The target is a TetR family transcriptional regulator from Pseudomonadaceae. Its site is a mostly helical surface of leucines, isoleucines and small residues, bordered by arginines.

Target sequence: MSTLSDESRQIVASLAHRVGPNADIATVAQAIASILQDMDAALTPIIGQQGVAALYRRSLHLCASNHPRLVGTYDSVLASLDLTALKSVLVEQSEADALFFGEVMLTTFYELLTTLIGPSLTARLLRGVWEPSLSDTPSQEISP

Starting design, an 80-residue minibinder: SGEAARRKAVKELVAWIVVLLRLMRWKREALADGDITEEEFRKLYNGRKAEVEYDLRVLRKLSPEAAEELKREFEEVLNE

Folding the sequences together gives this model.
């Protein structure tokens, strides 16, 4: 029945939760960027910022290979690997296409990482990414 | 084809090899901390090691200088 891991579905559900109902395209783009920022924060201590960029680049190439409908969109993000450029590309899409882009990219990223470090470490490393609603503490804003 | 394409391929492959090396080190830490089993460690670590070996052969065809530098880092990781 299921062809995806329960953990991959948790990341997709986290995107849906962050987007909320009746979202406009800017909200969808920001939700995707927010999850990628959380993944960046989790991975940077281990592989560095250049390493996170390399991992995103590999994931985007896989997305483009596997999903030709959005290949132009993935190629546009690949041209510049920063979250501002990502949001600029996404706000030109329909909300449905932006959501599909994000779901494919996040699940592809999760599966790639699982291949590299195994399901146990992947789940532990990214726990905070899909559990932010459980630890939403307004008084804990981290300063630079 | 072009020189710009070669430079891009070198930069991307170097960054990817660095990711693999850092994940090898981190898996060693995870084993020491009890976060993964020895069997999980051997499979994941050896998989990344083999991938680094392959990617260094590809890199050497593109930039022997970059490949030699990363080979020294790889040897450091293996000896840790």
């Amino acid at each position: 029945m299921s062809t995806l891991s329960d953990e991959s579905r948790q990341i997709v559900a986290s995107l849906a939760h962050r987007v909320g109902p009746n979202a406009d395209i800017a909200t969808v783009a920001q939700a995707i960027a927010s999850i990628l920022q959380d993944m960046d924060a989790a991975l940077t201590p281990i592989i560095g910022q250049q390493g996170v960029a390399a991992l995103y680049r590999r994931s985007l190439h896989l997305c483009a290979s596997n999903h030709p409908r959005l290949v132009g969109t993935y190629d546009s993000v690949l041209a510049s690997l920063d979250l501002t450029a990502l949001k600029s590309v996404l706000v030109e899409q329909s909300e449905a296409d932006a959501l599909f882009f994000g779901e494919v990219m996040l699940t592809t990223f999760y599966e790639l990482l699982t291949t590299l470090i195994g399901p146990s470490l992947t789940a532990r490393l990214l726990r905070g990414v899909w559990e932010p609603s459980l630890s939403d503490t307004p008084s804990q804003e981290i300063s630079p | 084809s072009g020189e710009a394409a070669r430079r891009k391929a070198v930069k991307e492959l170097v960054a990817w090899i660095v990711v693999l090396l850092r994940l090898m080190r981190w898996k060693r830490e995870a084993l020491a901390d009890g976060d993964i089993t020895e069997e999980e460690f051997r499979k994941l670590y050896n998989g990344r090691k083999a991938e680094v070996e392959y990617d260094l052969r590809v890199l050497r065809k593109l930039s022997p200088e970059a490949a030699e530098e990363l080979k020294r880092e790889f040897e450091e990781v293996l000896n840790e």

All structures are computed models, and the binding outcomes drawn from them are predictions rather than measurements. Each candidate is compared with its parent, the best design so far. Binder positions 12 to 30 lie in helix 1, 35 and 36 in a loop, and 44 to 51 in helix 2.

If tryptophan 16 to phenylalanine and aspartate 35 to glutamate are introduced, binding is predicted to weaken. Binder Trp16 lies against target Ala54, Leu55, Arg58 and Leu116, whereas phenylalanine reaches only Arg58. Glutamate preserves the salt bridge to target Arg124 but loses a backbone hydrogen bond. Either loss could contribute.

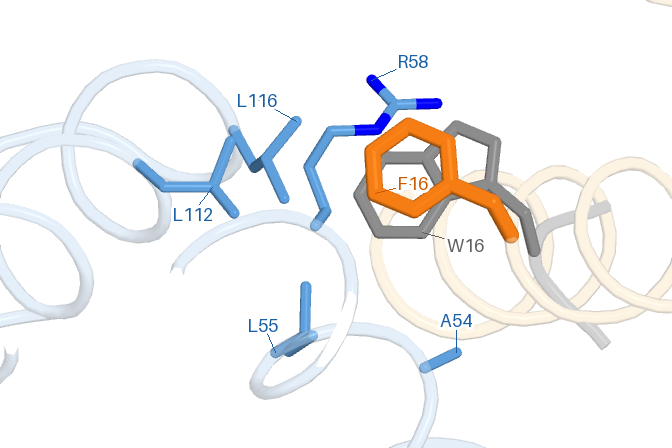
Tryptophan 16 (gray) to phenylalanine (orange), with target Ala54, Leu55, Arg58 and Leu116 in blue. Each close-up shows one of several predicted models, with close polar atoms joined by dashes; the text follows the consensus of the predictions, so the two can differ.

Probably, tryptophan 16 to isoleucine, leucine 23 to methionine and lysine 27 to leucine leave predicted binding far weaker. The original residues all contact target Leu116, so packing there may suffer, but the candidate has no reliable placement to inspect.

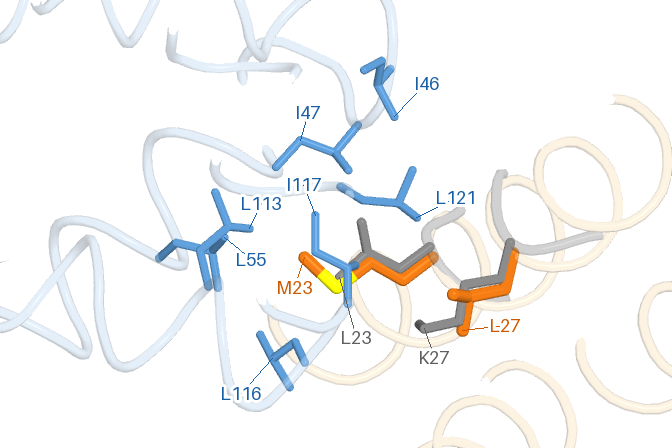
Leucine 23 to methionine and lysine 27 to leucine, near target Ile47, Leu116 and Ile117.

The computed verdict on tryptophan 16 to tyrosine is essentially unchanged binding, and the parent stays. Like phenylalanine, tyrosine keeps only target Arg58, while binder Val19 gains target Leu55. A smaller aromatic ring thus appears tolerable.

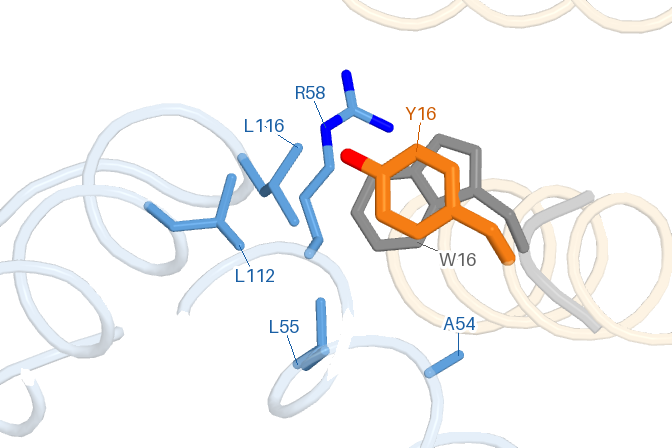
Tryptophan 16 to tyrosine, near target Leu55 and Arg58.

If valine 19 to tryptophan and leucine 23 to valine are introduced, predicted binding falls sharply. Both original residues touch target Ile47. The new arrangement is uncertain, but tryptophan may crowd target Gly51 while valine leaves a gap.

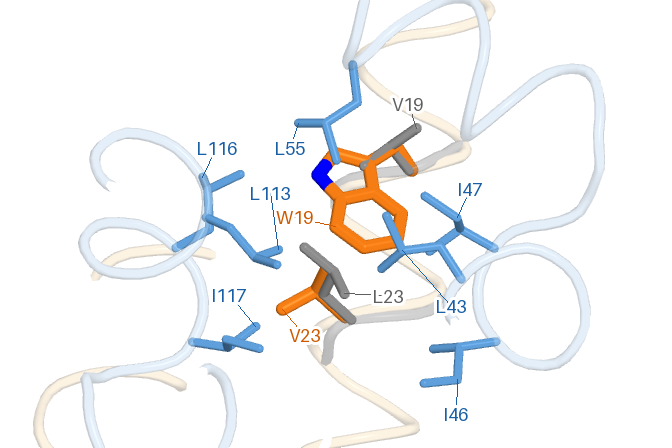
Valine 19 to tryptophan and leucine 23 to valine, overlaid on the parent near target Ile47.

Glutamate 51 to arginine probably leaves modeled binding much weaker. The glutamate only grazes target Arg58 and Leu116, and the candidate docks ambiguously, so contacts explain little. Repulsion from target Arg58 is one possibility.

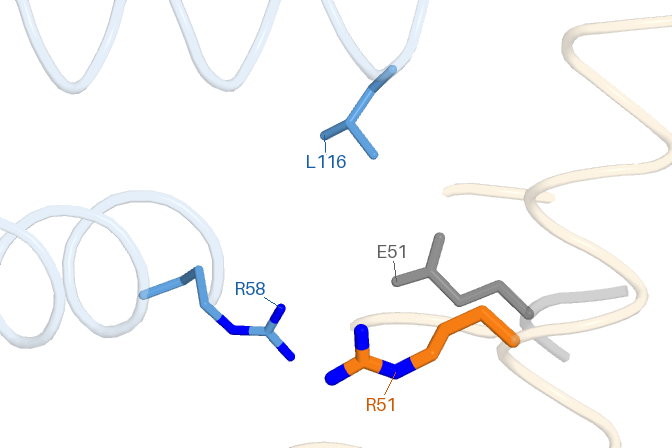
Glutamate 51 to arginine, overlaid on the parent near target Arg58 and Leu116.

The verdict on glutamate 12 to phenylalanine with arginine 22 to isoleucine is greatly reduced predicted binding. No dependable complex emerges. These nonpolar side chains cannot supply the salt bridge from position 12 to target Arg57 or the hydrogen bond from 22 to the backbone of target Ile47.

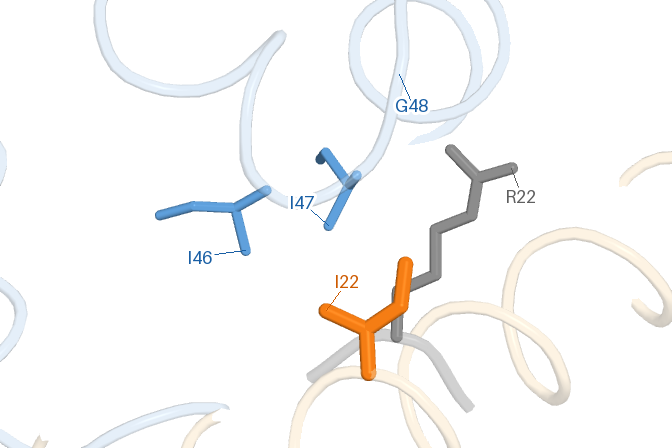
Arginine 22 to isoleucine, overlaid on the parent near target Ile47.

If leucine 23 to valine is introduced alone, binding is expected to weaken. Leucine spans target Ile47, Leu116 and Ile117, but the shorter valine retains only Ile117, and binder Arg22 loses its hydrogen bond. This patch seems to require reach as well as hydrophobicity.

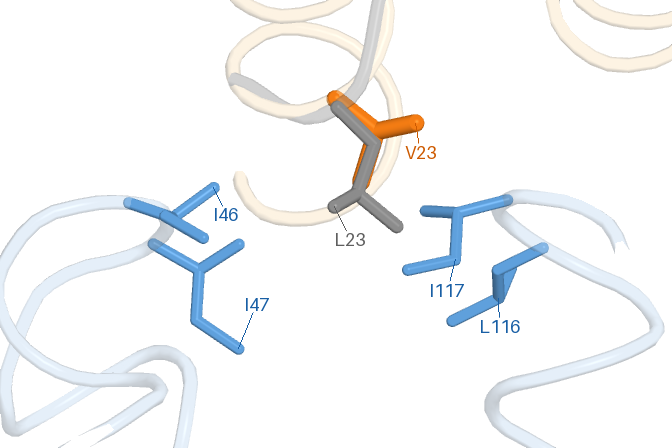
Leucine 23 to valine, near target Ile47, Leu116 and Ile117.

Probably, valine 19 to tyrosine and tryptophan 26 to tyrosine leave predicted affinity far lower. One adds bulk beside target Gly51, and the other shrinks the ring covering target Ile46, Ile117 and Leu121. Either could hurt, though the resulting geometry is unresolved.

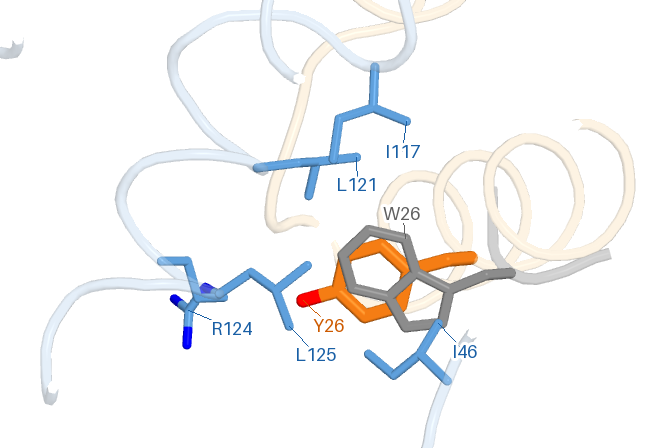
Tryptophan 26 to tyrosine, near target Ile46, Ile117 and Leu121.

The computed verdict on leucine 20 to valine with arginine 48 to tyrosine is much weaker binding, with no settled placement. Binder Leu20 merely brushes target Leu116, whereas binder Arg48 hydrogen-bonds to the backbone of target Thr115 and Leu116. Losing those bonds may matter, but the mutations are not separated.

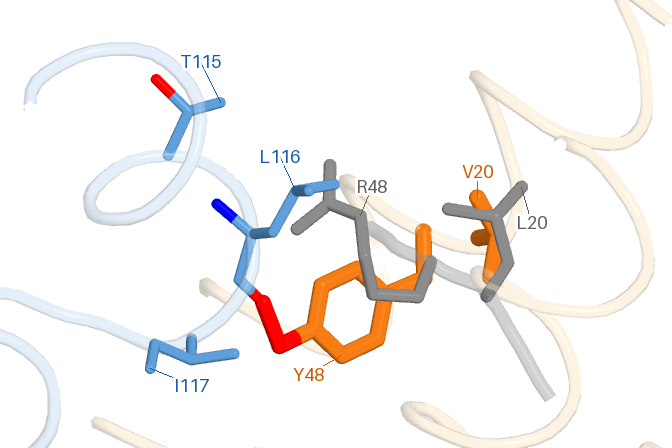
Leucine 20 to valine and arginine 48 to tyrosine, near target Thr115 and Leu116.

If leucine 23 to proline and glutamate 51 to leucine are introduced, predicted binding drops steeply and the complex becomes uncertain. Proline lacks a backbone amide hydrogen and may distort helix 1 over target Ile47, while leucine removes a negative charge near target Arg58.

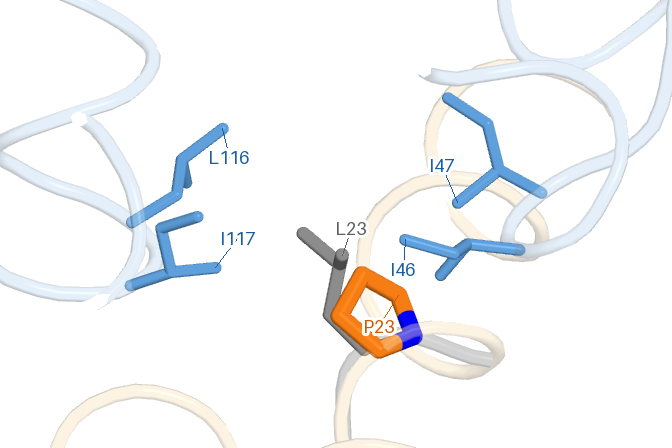
Leucine 23 to proline, overlaid on the parent near target Ile47 and Ile117.

Valine 19 to methionine probably leaves modeled binding tighter. Methionine keeps the contacts with target Ile47 and Gly51 and extends to Leu116, suggesting that a flexible nonpolar chain can fill spare room here. This candidate becomes the parent.

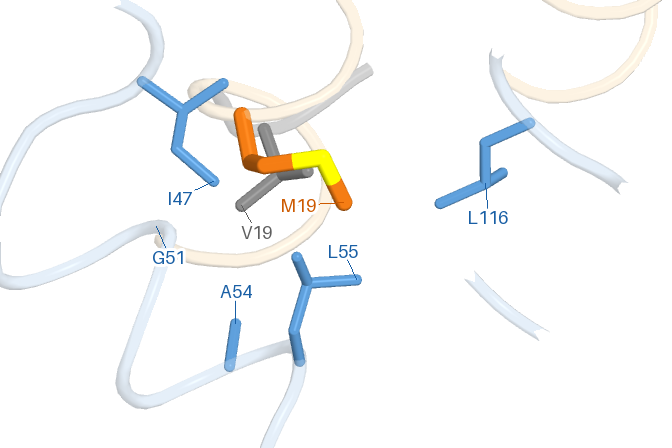
Valine 19 to methionine, near target Ile47, Gly51 and Leu116.

The verdict on tryptophan 16 to alanine with aspartate 35 to serine is sharply reduced predicted binding. The candidate cannot be placed reliably. It gives up both the broad ring, which in this parent also reaches target Leu112, and the charge that pairs with target Arg124.

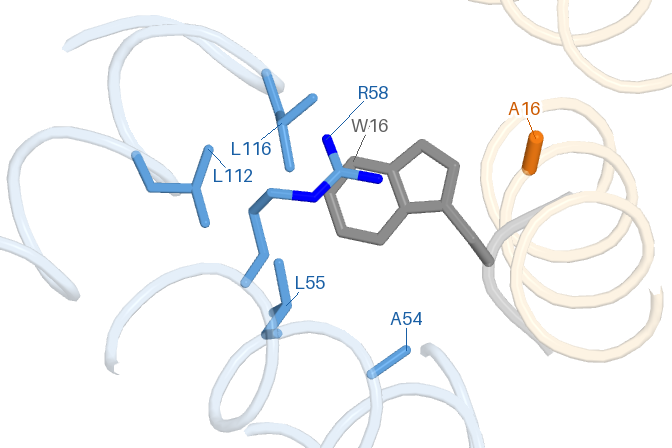
Tryptophan 16 to alanine, overlaid on the parent near target Leu55, Arg58 and Leu112.

If arginine 22 to tyrosine is introduced, binding is predicted to weaken. Both residues rest against target Ile47, and arginine makes no backbone hydrogen bond in this parent, so the contacts do not explain the decline.

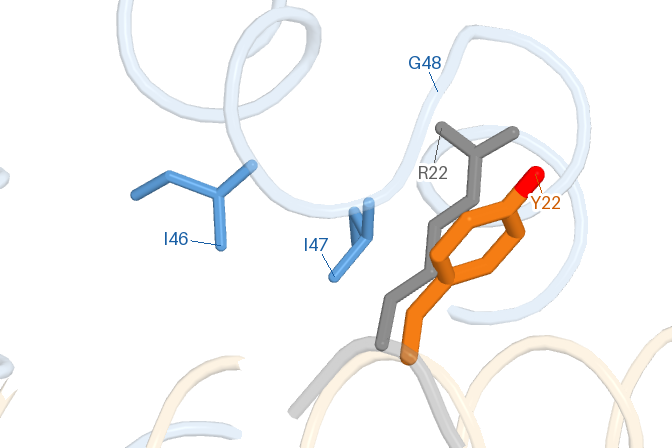
Arginine 22 to tyrosine, near target Ile46, Ile47 and Gly48.

Probably, tryptophan 16 to isoleucine, methionine 19 to glutamine and glutamate 51 to leucine leave predicted binding far weaker. With no trustworthy model, possible causes include lost ring packing, a polar amide against target Ile47 and lost charge near target Arg58.

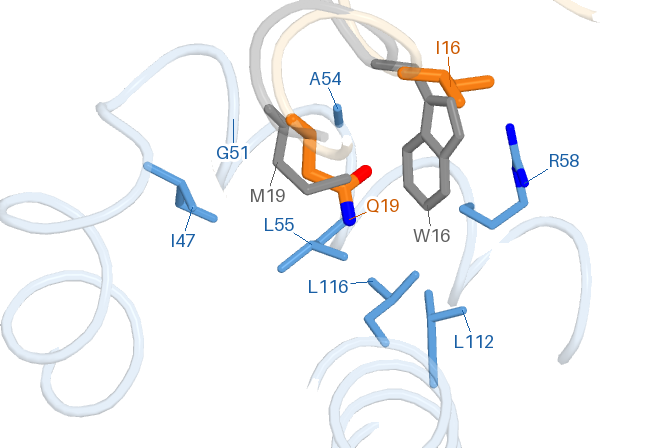
Tryptophan 16 to isoleucine and methionine 19 to glutamine, overlaid on the parent near target Ile47 and Arg58.

The computed verdict on tryptophan 16 to glutamate with alanine 30 to lysine is improved binding. Glutamate trades ring packing for a salt bridge to target Arg58, which also pairs with binder Glu51. Lysine lies against target Leu121, where alanine has no stable contact in the parent. Binder Met19 shifts from target Leu116 to Ala54. The gains apparently outweigh losing the binder's Glu12 salt bridge and Lys27 hydrogen bond, and bringing its Arg48 near target Arg58. Both mutations carry forward.

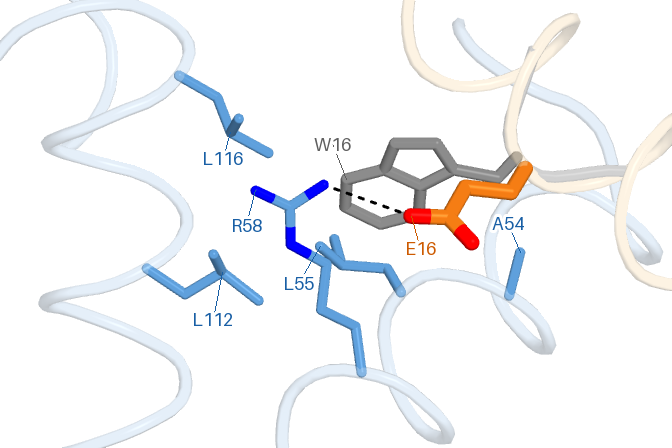
Tryptophan 16 to glutamate, near target Leu55 and Arg58.

If glutamate 16 to tryptophan, methionine 19 to valine and lysine 27 to leucine are introduced, predicted binding improves. The first two restore the starting residues and their packing, while leucine only skims target Ile117 and Leu121, against which lysine had packed. Binder Glu12 regains its salt bridge, binder Leu44 meets target Ile117 and Gly118, and the unfavorable arginine pairing disappears. These recoveries may explain the gain, and the candidate becomes the parent.

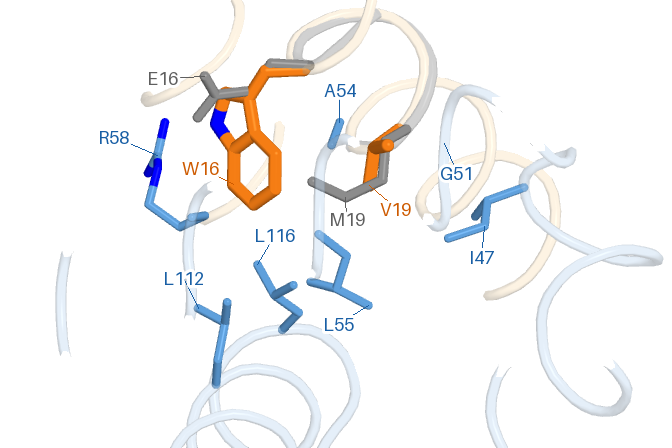
Glutamate 16 to tryptophan and methionine 19 to valine, near target Ile47, Arg58 and Leu116.

Leucine 44 to glycine with arginine 48 to leucine probably leaves predicted binding about as tight, and the parent is retained. Glycine gives up target Ile117 and Gly118, while leucine still packs against target Leu116 without arginine's hydrogen bonds. The contacts do not reveal why these losses cost so little.

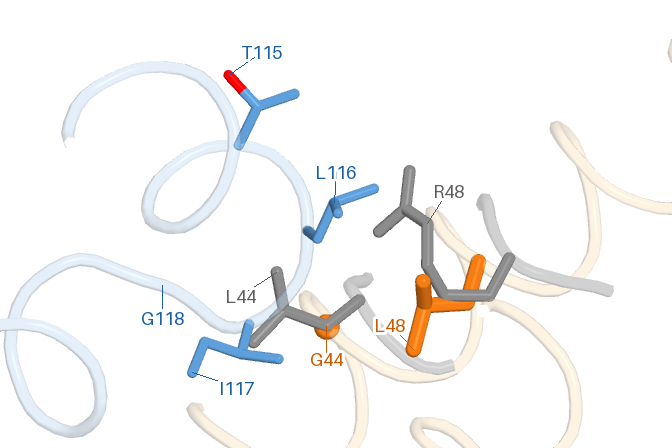
Leucine 44 to glycine and arginine 48 to leucine, near target Leu116, Ile117 and Gly118.

The verdict on leucine 27 to lysine, lysine 30 to arginine and arginine 48 to tyrosine is greatly reduced predicted binding. Lysine gains a hydrogen bond to the backbone of target Ile117, arginine maintains contact with target Leu121, and tyrosine keeps the bond to target Leu116 but not Thr115. Binder Val19 loses target Ile47, and binder Leu44 loses its packing, suggesting a poorer overall fit.

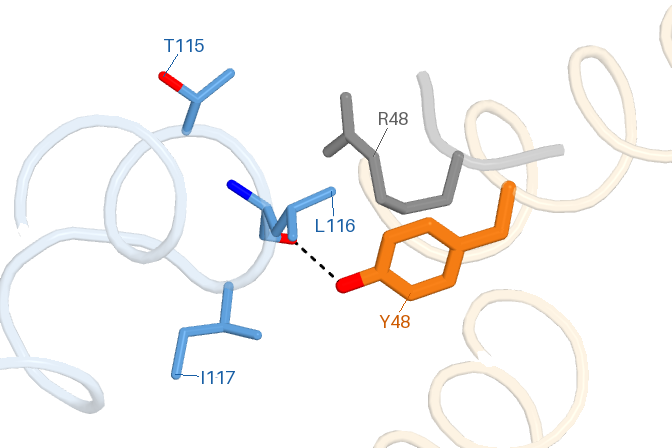
Arginine 48 to tyrosine, near target Thr115, Leu116 and Ile117.

If arginine 22 to proline, isoleucine 36 to histidine and arginine 48 to methionine are introduced, binding is expected to weaken greatly. No clear docking results. Proline may disrupt helix 1, histidine adds polarity beside target Leu121, and methionine cannot reproduce arginine's hydrogen bonds.

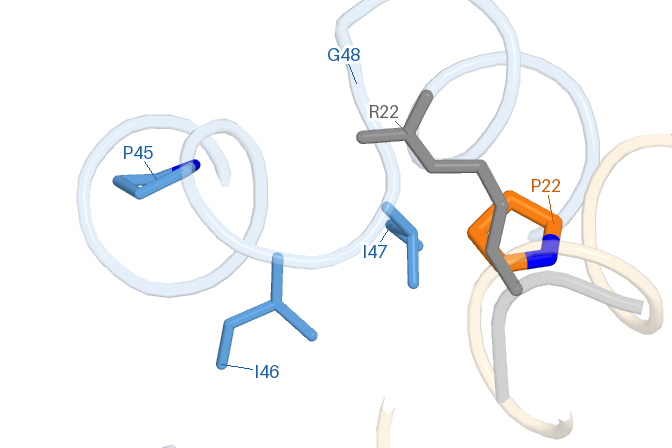
Arginine 22 to proline, overlaid on the parent near target Ile46 and Ile47.

The best design overall is: SGEAARRKAVKELVAWIVVLLRLMRWLREKLADGDITEEEFRKLYNGRKAEVEYDLRVLRKLSPEAAEELKREFEEVLNE

Its modeled interface is well defined, and its predicted binding is far better than that of the start. Only lysine 27 to leucine and alanine 30 to lysine distinguish the two, and neither is tested alone.

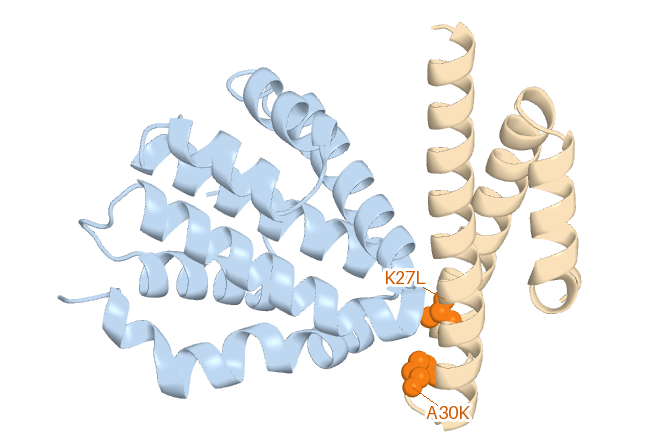
The final complex, with the target pale blue, the binder pale orange, and binder Leu27 and Lys30 as orange spheres.

The predictions favor an unbroken helix 1 with a nonpolar face over target Ile47, Leu116, Ile117 and Leu121. On the binder, that means leucine's reach at 23, valine or methionine at 19, tryptophan at 26, and Leu27 together with Lys30. Position 16 accepts tryptophan or tyrosine, and also glutamate when it arrives with Lys30. Arginine is preferred to tyrosine at 22, and acids at 12, 35 and 51 complement target Arg57, Arg124 and Arg58, respectively. Binder Leu44 and Arg48 add contacts but appear replaceable. The predictions argue against valine at 23 and arginine at 51 and, on the evidence of combined mutations only, against helix prolines, aromatics at 19, alanine or isoleucine at 16, and tyrosine at 48.